Designing a minibinder against a Xanthomonadales DUF4440 protein

The site on this DUF4440 domain-containing protein from Xanthomonadales poses a problem of mixed chemistry. Its strands present aliphatic and aromatic side chains among threonines and charged groups, while its glycine-rich loops offer largely backbone. A binder has to cover the nonpolar surface without leaving buried polar groups short of partners.

Target sequence: MTAAECAVWQRELGFSDSVANHDAKAFAAYLHPGAVFIDDGGVARGAPAVIAKWAPLVRGDGVRLRWHPERVVIGGDPDTALSMGPYWFDDPKQTAEPRFRVGRFISTWKRDRHGVWHVLFDGGGGSQPQPATTEQMLALQAKLPKTCAP

Starting design, a helical minibinder of 67 residues: PALSPKRLRELTPVFRESTEREFRSIKELHLRGYRENLRLSGMPPEEARKKYEEFKETFEEIERELF

Folding the sequences together gives this model.
Amino acid sequence: MTAAECAVWQRELGFSDSVANHDAKAFAAYLHPGAVFIDDGGVARGAPAVIAKWAPLVRGDGVRLRWHPERVVIGGDPDTALSMGPYWFDDPKQTAEPRFRVGRFISTWKRDRHGVWHVLFDGGGGSQPQPATTEQMLALQAKLPKTCAP
Amino acid sequence: PALSPKRLRELTPVFRESTEREFRSIKELHLRGYRENLRLSGMPPEEARKKYEEFKETFEEIERELF
């Protein structure tokens, strides 16, 4: 993984961690001001709209959402990048298997003039998440890159 | 020394092209990732093509609103 790919990989992981840690300030700091998030419910346009739409997830109301970068690709313009991988969520109050749902995410990132990557477009997993047992979810996680070092 | 106003205007198309290049790169990356995710999900090819074209049109509508 190149240094640029590793930087995006680490930003994507930190972005996921901001939700897991219920850190609304950190979550907002990962967003490009003009960020656009697209899902089945519509389009959130601009960072304030994204923050508002994601606030229940970031607070941890109900479901617990996590995701992890699997692949990063630097664009033809080196200040642009794709990040993609699995996401999963569960209701922590439910223990019956299958307790997880697993899907795939895409985010695209832009590097600013200070070398910092922010998410610019997010969305387009394209398919509905599928039920998964705890064992299946752990097997998925075991296949993911643990670090971005060669 | 200092750039004249005329010389600055001569550089404007270069800056605009760089911005457009960045946007085209993001668009190409995102649409490529979307198609790959549909494939990885095991979606039937005909359904995947339809969903890809729908998403691409949505992306292009957003693009027109931004630029």
């Amino acid at each position: 993984m190149t240094a640029a790919e590793c930087a995006v990989w680490q930003r994507e992981l930190g972005f996921s961690d901001s939700v897991a840690n219920h850190d609304a300030k950190a979550f907002a700091a990962y967003l490009h001001p003009g960020a656009v998030f697209i899902d089945d419910g519509g389009v959130a346009r601009g960072a304030p709209a994204v923050i508002a739409k994601w606030a229940p997830l970031v607070r941890g109301d109900g479901v617990r959402l996590r995701w992890h970068p699997e692949r990063v690709v630097i664009g033809g313009d080196p200040d642009t990048a794709l990040s993609m991988g699995p996401y999963w969520f569960d209701d922590p109050k439910q223990t019956a298997e299958p307790r997880f749902r697993v899907g795939r995410f895409i985010s695209t990132w832009k590097r600013d003039r200070h070398g910092v990557w922010h998410v610019l477009f997010d969305g387009g997993g394209g398919s509905q998440p599928q039920p998964a047992t705890t064992e299946q979810m752990l097997a998925l996680q075991a296949k993911l890159p643990k670090t971005c070092a060669p | 020394p200092a750039l004249s106003p005329k010389r600055l205007r001569e550089l404007t198309p270069v800056f605009r092209e760089s911005t457009e290049r960045e946007f085209r790169s993001i668009k190409e990356l995102h649409l490529r990732g979307y198609r790959e995710n549909l494939r990885l999900s095991g979606m039937p090819p005909e359904e995947a093509r339809k969903k890809y074209e729908e998403f691409k049109e949505t992306f292009e509508e957003i693009e027109r609103e931004l630029f």

All structures and binding changes here come from a computer model's assessment of predicted interfaces, with nothing measured. Each variant mutates the working design, meaning the best binder so far, and is compared with it.

Variant 1. Asn37Ala makes computed binding go down sharply. In the binder's second helix, Asn37 hydrogen-bonds to target Arg104 and lies against that residue, Ile106 and Gly125. With alanine, the model finds no reliable placement for the binder. A methyl group cannot replace the amide's hydrogen bond or reach, which suggests that this position helps anchor the complex. Asn37 stays.

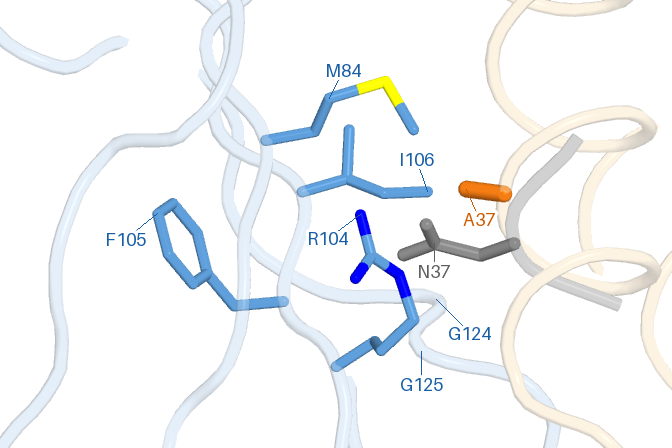
Asn37Ala laid onto the earlier pose near target Arg104, Ile106 and Gly125, with the old side chain gray, the new one orange and target residues blue. The close-ups each come from a single predicted structure, whose polar contacts are dashed; the text counts only contacts that most of the models share.

Variant 2. Ser18Met is predicted to boost binding. Ser18, in the loop between the first two helices, has no lasting target contact, whereas the longer, flexible methionine reaches the ring of target Phe121. The binder also shifts: its Arg7 gains contact with target Ile38 and hydrogen bonds to the backbone of Asp39 and Asp40, and its Glu22 leaves the like-charged target Asp77 and Asp79. Both the nonpolar contact and the new seating may contribute. Met18 enters the working design.

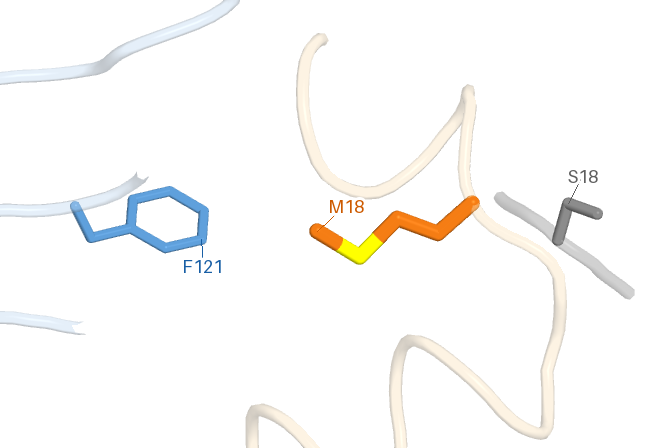
Ser18Met beside target Phe121, with the old binder laid onto the new pose.

Variant 3. With His30Trp, predicted affinity increases greatly. In the current pose, His30 on the second helix hydrogen-bonds to target Thr108. Tryptophan keeps that bond and also packs against target Phe121. The indole probably suits this spot because it combines a hydrogen-bond donor with a broad aromatic face, serving a hydroxyl and a phenyl ring together. Trp30 is carried forward.

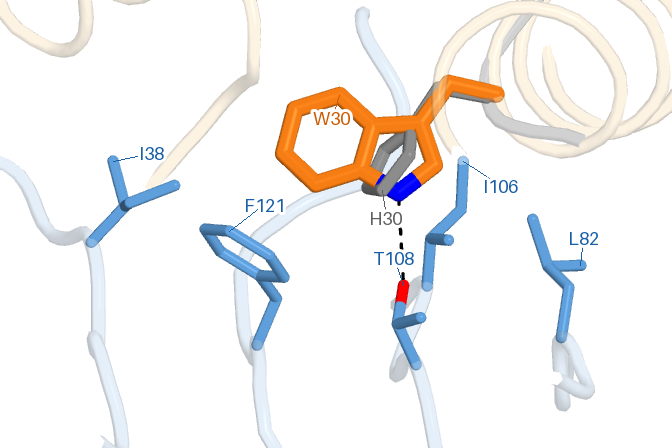
His30Trp among target Ile38, Leu82, Ile106, Thr108 and Phe121.

Variant 4. Thr19Ser leaves computed binding about the same. This loop position follows Met18, but neither threonine nor serine makes a persistent contact with the target, so removing a methyl group changes little at the interface. The working design keeps Thr19.

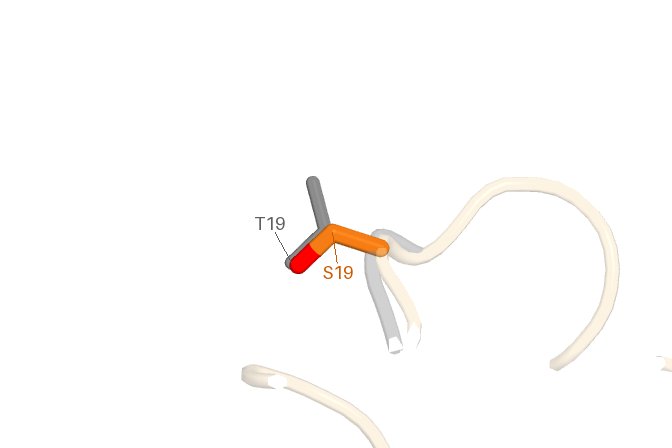
Thr19Ser, with no target residue close enough to be drawn.

Variant 5. Glu28Val + Gly33Trp makes the binder less likely to bind, by the model. Both sit in the second helix. Glu28 rests on target Gly75 and hydrogen-bonds to the backbone of Gly76, and valine loses both contacts. Gly33 only grazes the target, while tryptophan presses against its Leu82, Ile106 and Gly125. Nearby, binder Tyr34 loses target Gly125 and Gly126, and binder Glu36 loses target Met84, although new contacts appear with target Phe121 and Lys110. The cost could come from the missing hydrogen bond, crowding by the indole, or both. Neither mutation is kept.

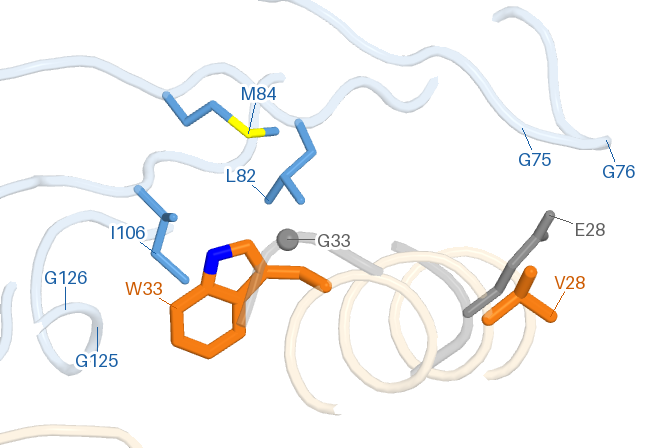
Glu28Val + Gly33Trp near target Gly75, Gly76, Leu82, Ile106 and Gly125.

Variant 6. Pro13Asp has essentially no predicted effect. Pro13, in the first helix, only brushes target Arg45, and aspartate does the same. The new carboxylate could in principle pair with the arginine, but no salt bridge forms. Pro13 remains.

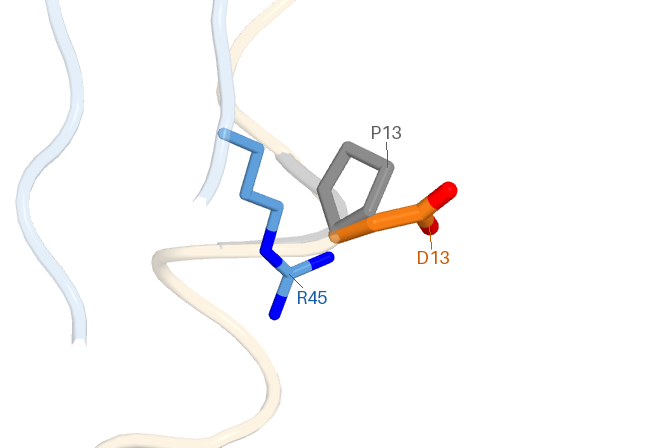
Pro13Asp near target Arg45.

Variant 7. For Met18Ala + Leu38Ile, the predicted effect is negative. Alanine in the loop gives up methionine's contact with target Phe121, while isoleucine in the second helix lies against target Gly126 just as leucine does. The loss at position 18 is the likelier cause, since the short serine there also fares worse than methionine. A cost from placing a beta-branched residue in the helix cannot be excluded. Both mutations are dropped.

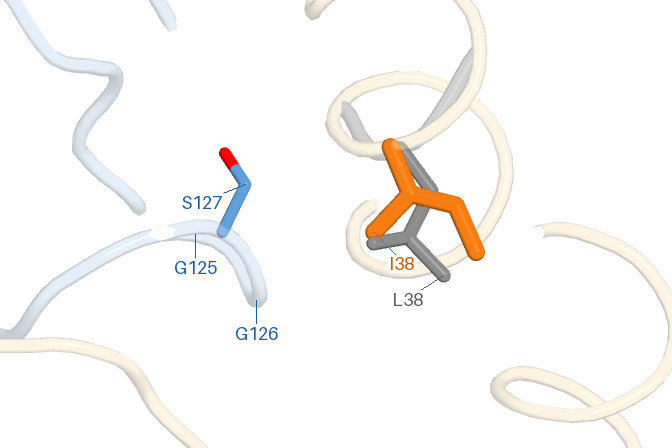
Leu38Ile beside target Gly125, Gly126 and Ser127.

Variant 8. Glu17Asp leaves predicted affinity about level. Glu17, at the end of the first helix, forms a salt bridge with target Arg45, and the shorter aspartate still makes it. Binder Arg7 also picks up a contact with target Asp40, to no evident benefit. Glu17 is retained.

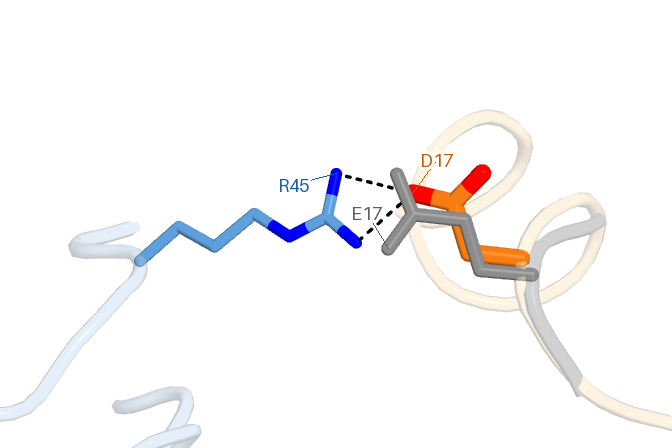
Glu17Asp beside target Arg45.

Variant 9. With Glu17Val, computed binding hardly moves. Valine loses the salt bridge to target Arg45 and forms no stable contact in its place. Taken with the aspartate result, this suggests that the ion pair adds little, perhaps because water solvates the two charges about as well as they stabilize each other. The working design is unchanged.

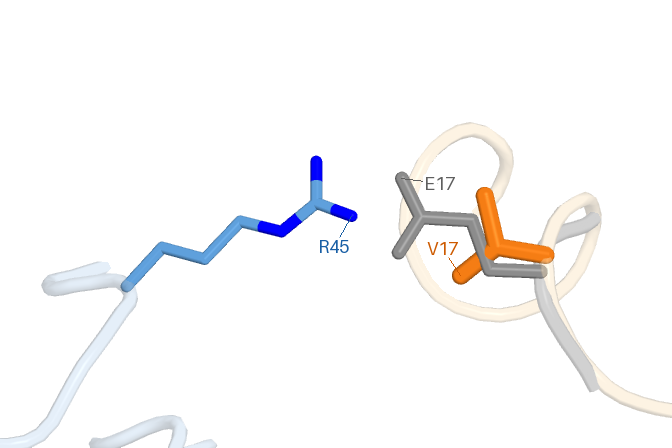
Glu17Val beside target Arg45.

Variant 10. Leu29Ala is predicted to diminish binding severely. From the second helix, Leu29 fits against target Val73, Ile74, Thr80, Ala81 and Leu82, of which alanine reaches only Leu82. Binder Glu28 also loses its hydrogen bond to the backbone of target Gly76. New contacts elsewhere, including binder Ser25 with target Thr80, do not compensate. Leucine appears to fill a largely nonpolar patch that alanine leaves uncovered, and it stays.

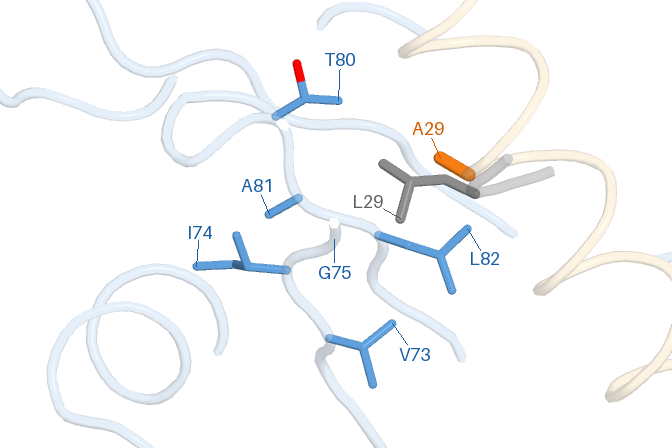
Leu29Ala against target Val73, Ile74, Thr80, Ala81 and Leu82.

Variant 11. Pro1Leu leaves the binder about as likely to bind, by the model. The N-terminal proline only skims target Asp40. Leucine packs against target Tyr87 and forms a backbone-to-backbone hydrogen bond with Gly124. These added contacts bring no clear gain, possibly because a mobile chain end is costly to pin down. The mutation is not adopted.

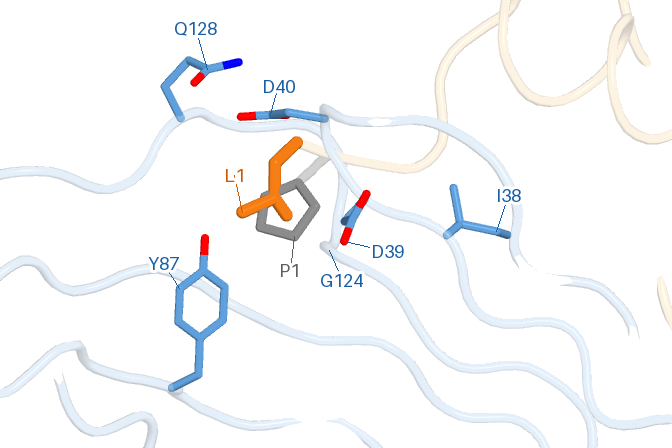
Pro1Leu near target Asp40, Tyr87 and Gly124.

Variant 12. For Pro1Glu, the predicted effect is neutral. Proline's faint contact with target Asp40 becomes a hydrogen bond made through the binder's backbone, which needs no particular side chain. With proline, leucine and glutamate faring alike, the terminus seems to have little chemical preference. Pro1 stays.

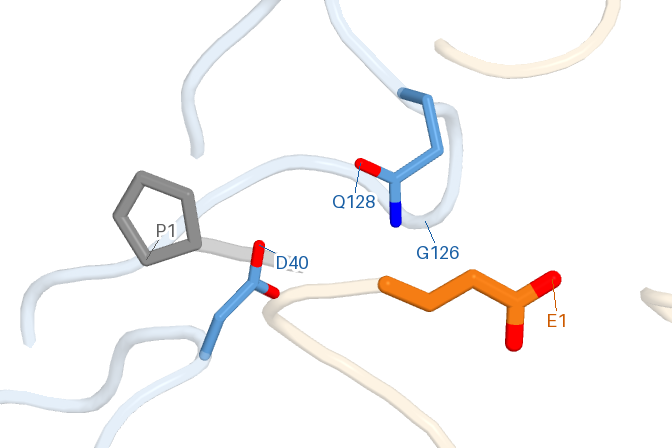
Pro1Glu near target Asp40, Gly126 and Gln128, with the old binder laid onto the new pose.

Variant 13. Tyr34His + Asn37Gln produces no clear change in predicted affinity. In the second helix, histidine loses tyrosine's packing against target Gly125 and Gly126. Glutamine gives up asparagine's contact with target Met84 and its hydrogen bond to the Phe105 backbone, but it touches Ile106 and preserves the hydrogen bond to Arg104. Set beside the alanine variant, this suggests that an amide able to reach target Arg104 is what matters at position 37. Opposing effects could be hidden in the pair, especially as binder Ser25 also gains a hydrogen bond to target Asp77. Neither mutation is carried forward.

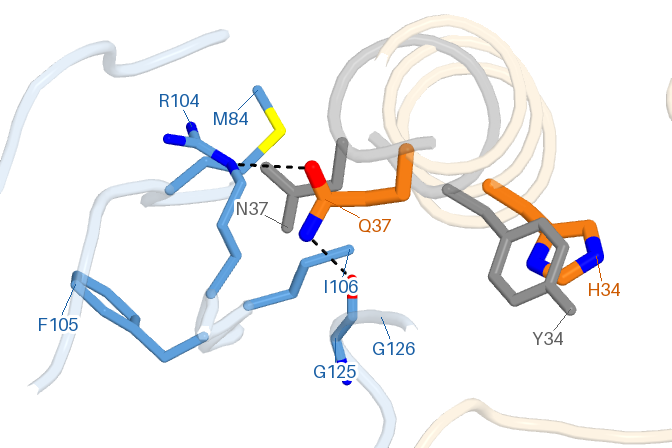
Tyr34His + Asn37Gln near target Arg104, Phe105, Ile106, Gly125 and Gly126.

Variant 14. With Arg32Leu + Glu65Leu, computed binding goes up. Arg32, in the second helix, makes only glancing contact with target Val73, Ile74 and Gly75, whereas leucine settles against Val73. Binder Arg39 also no longer sits close to the like-charged target Arg71. In the third helix, Glu65 no longer has its starting salt bridge to target Arg45, and Leu65 makes no regular target contact either. Extending the nonpolar cover beside binder Leu29 is a plausible explanation, but neither mutation is tested alone. Both join the working design.

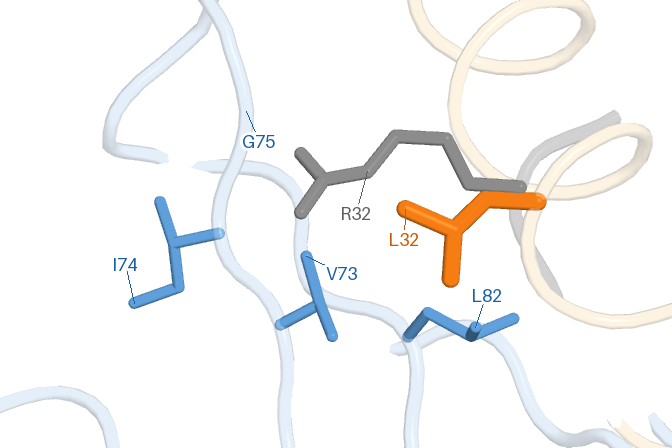
Arg32Leu beside target Val73, Ile74, Gly75 and Leu82.

Variant 15. Under Leu29Asn, predicted affinity decreases. Asparagine keeps the contact with target Leu82 but loses Val73, Thr80 and Ala81, and binder Glu28 again loses its hydrogen bond to target Gly76. New hydrogen bonds to the backbone of target Gly125 and Gly126 do not make up the difference. Together with the alanine result, this implies that the patch needs both bulk and nonpolar character. Leu29 is retained.

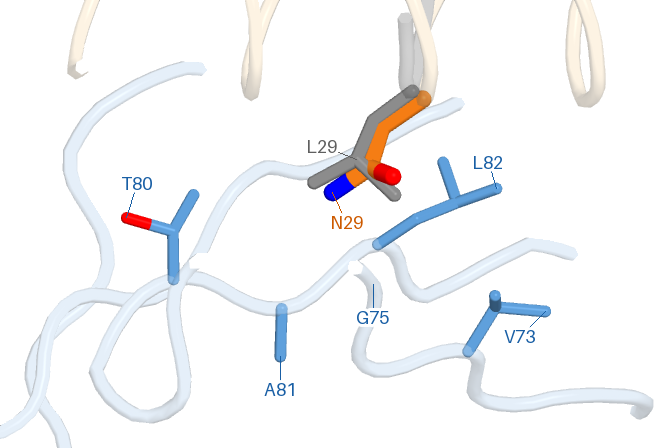
Leu29Asn against target Val73, Thr80, Ala81 and Leu82.

Variant 16. Ile26Val leaves computed binding roughly where it is. Ile26, in the second helix, packs against target Phe121, while the smaller valine scarcely reaches it. Binder Met18 and Trp30 also cover that ring, which may explain the tolerance. The working design keeps Ile26.

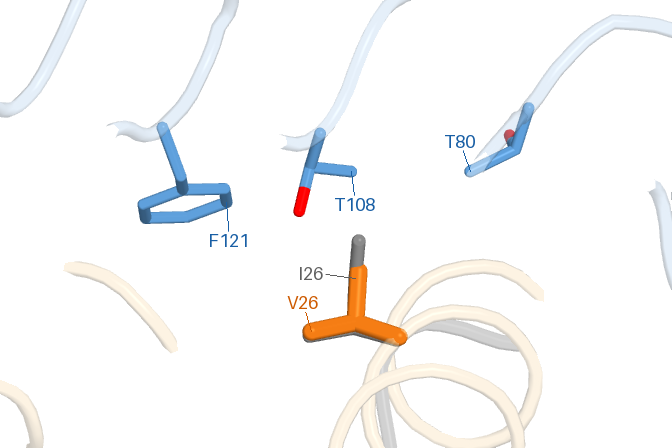
Ile26Val near target Thr80, Thr108 and Phe121.

The best design overall carries Ser18Met + His30Trp + Arg32Leu + Glu65Leu. Its interface is modelled with confidence, and its predicted binding is far better than that of the starting design.

Final sequence: PALSPKRLRELTPVFREMTEREFRSIKELWLLGYRENLRLSGMPPEEARKKYEEFKETFEEIERLLF

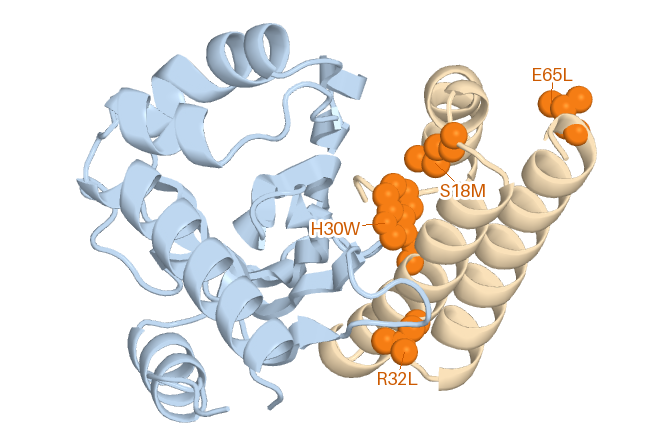
The whole final complex, with the target pale blue, the binder pale orange and side chains that differ from the start shown as orange spheres.

The predictions favor a binder that covers two nonpolar patches while keeping key hydrogen bonds. Around target Phe121, they favor tryptophan at binder position 30, which also bonds to target Thr108, and a long nonpolar side chain such as methionine at 18. Against target Val73, Thr80, Ala81 and Leu82, they favor leucine at binder position 29, probably helped by leucine at 32. Binder position 37 appears to need an amide that reaches target Arg104.

The changes to avoid, by the model, are a small or polar residue at binder position 29, alanine at 37, probably a short side chain at 18, and the combination of valine at 28 with tryptophan at 33. Binder positions 1, 13, 17, 19 and 26 tolerate the substitutions tried, and neither the salt bridge to target Arg45 nor extra contacts at the N-terminus bring a clear predicted benefit.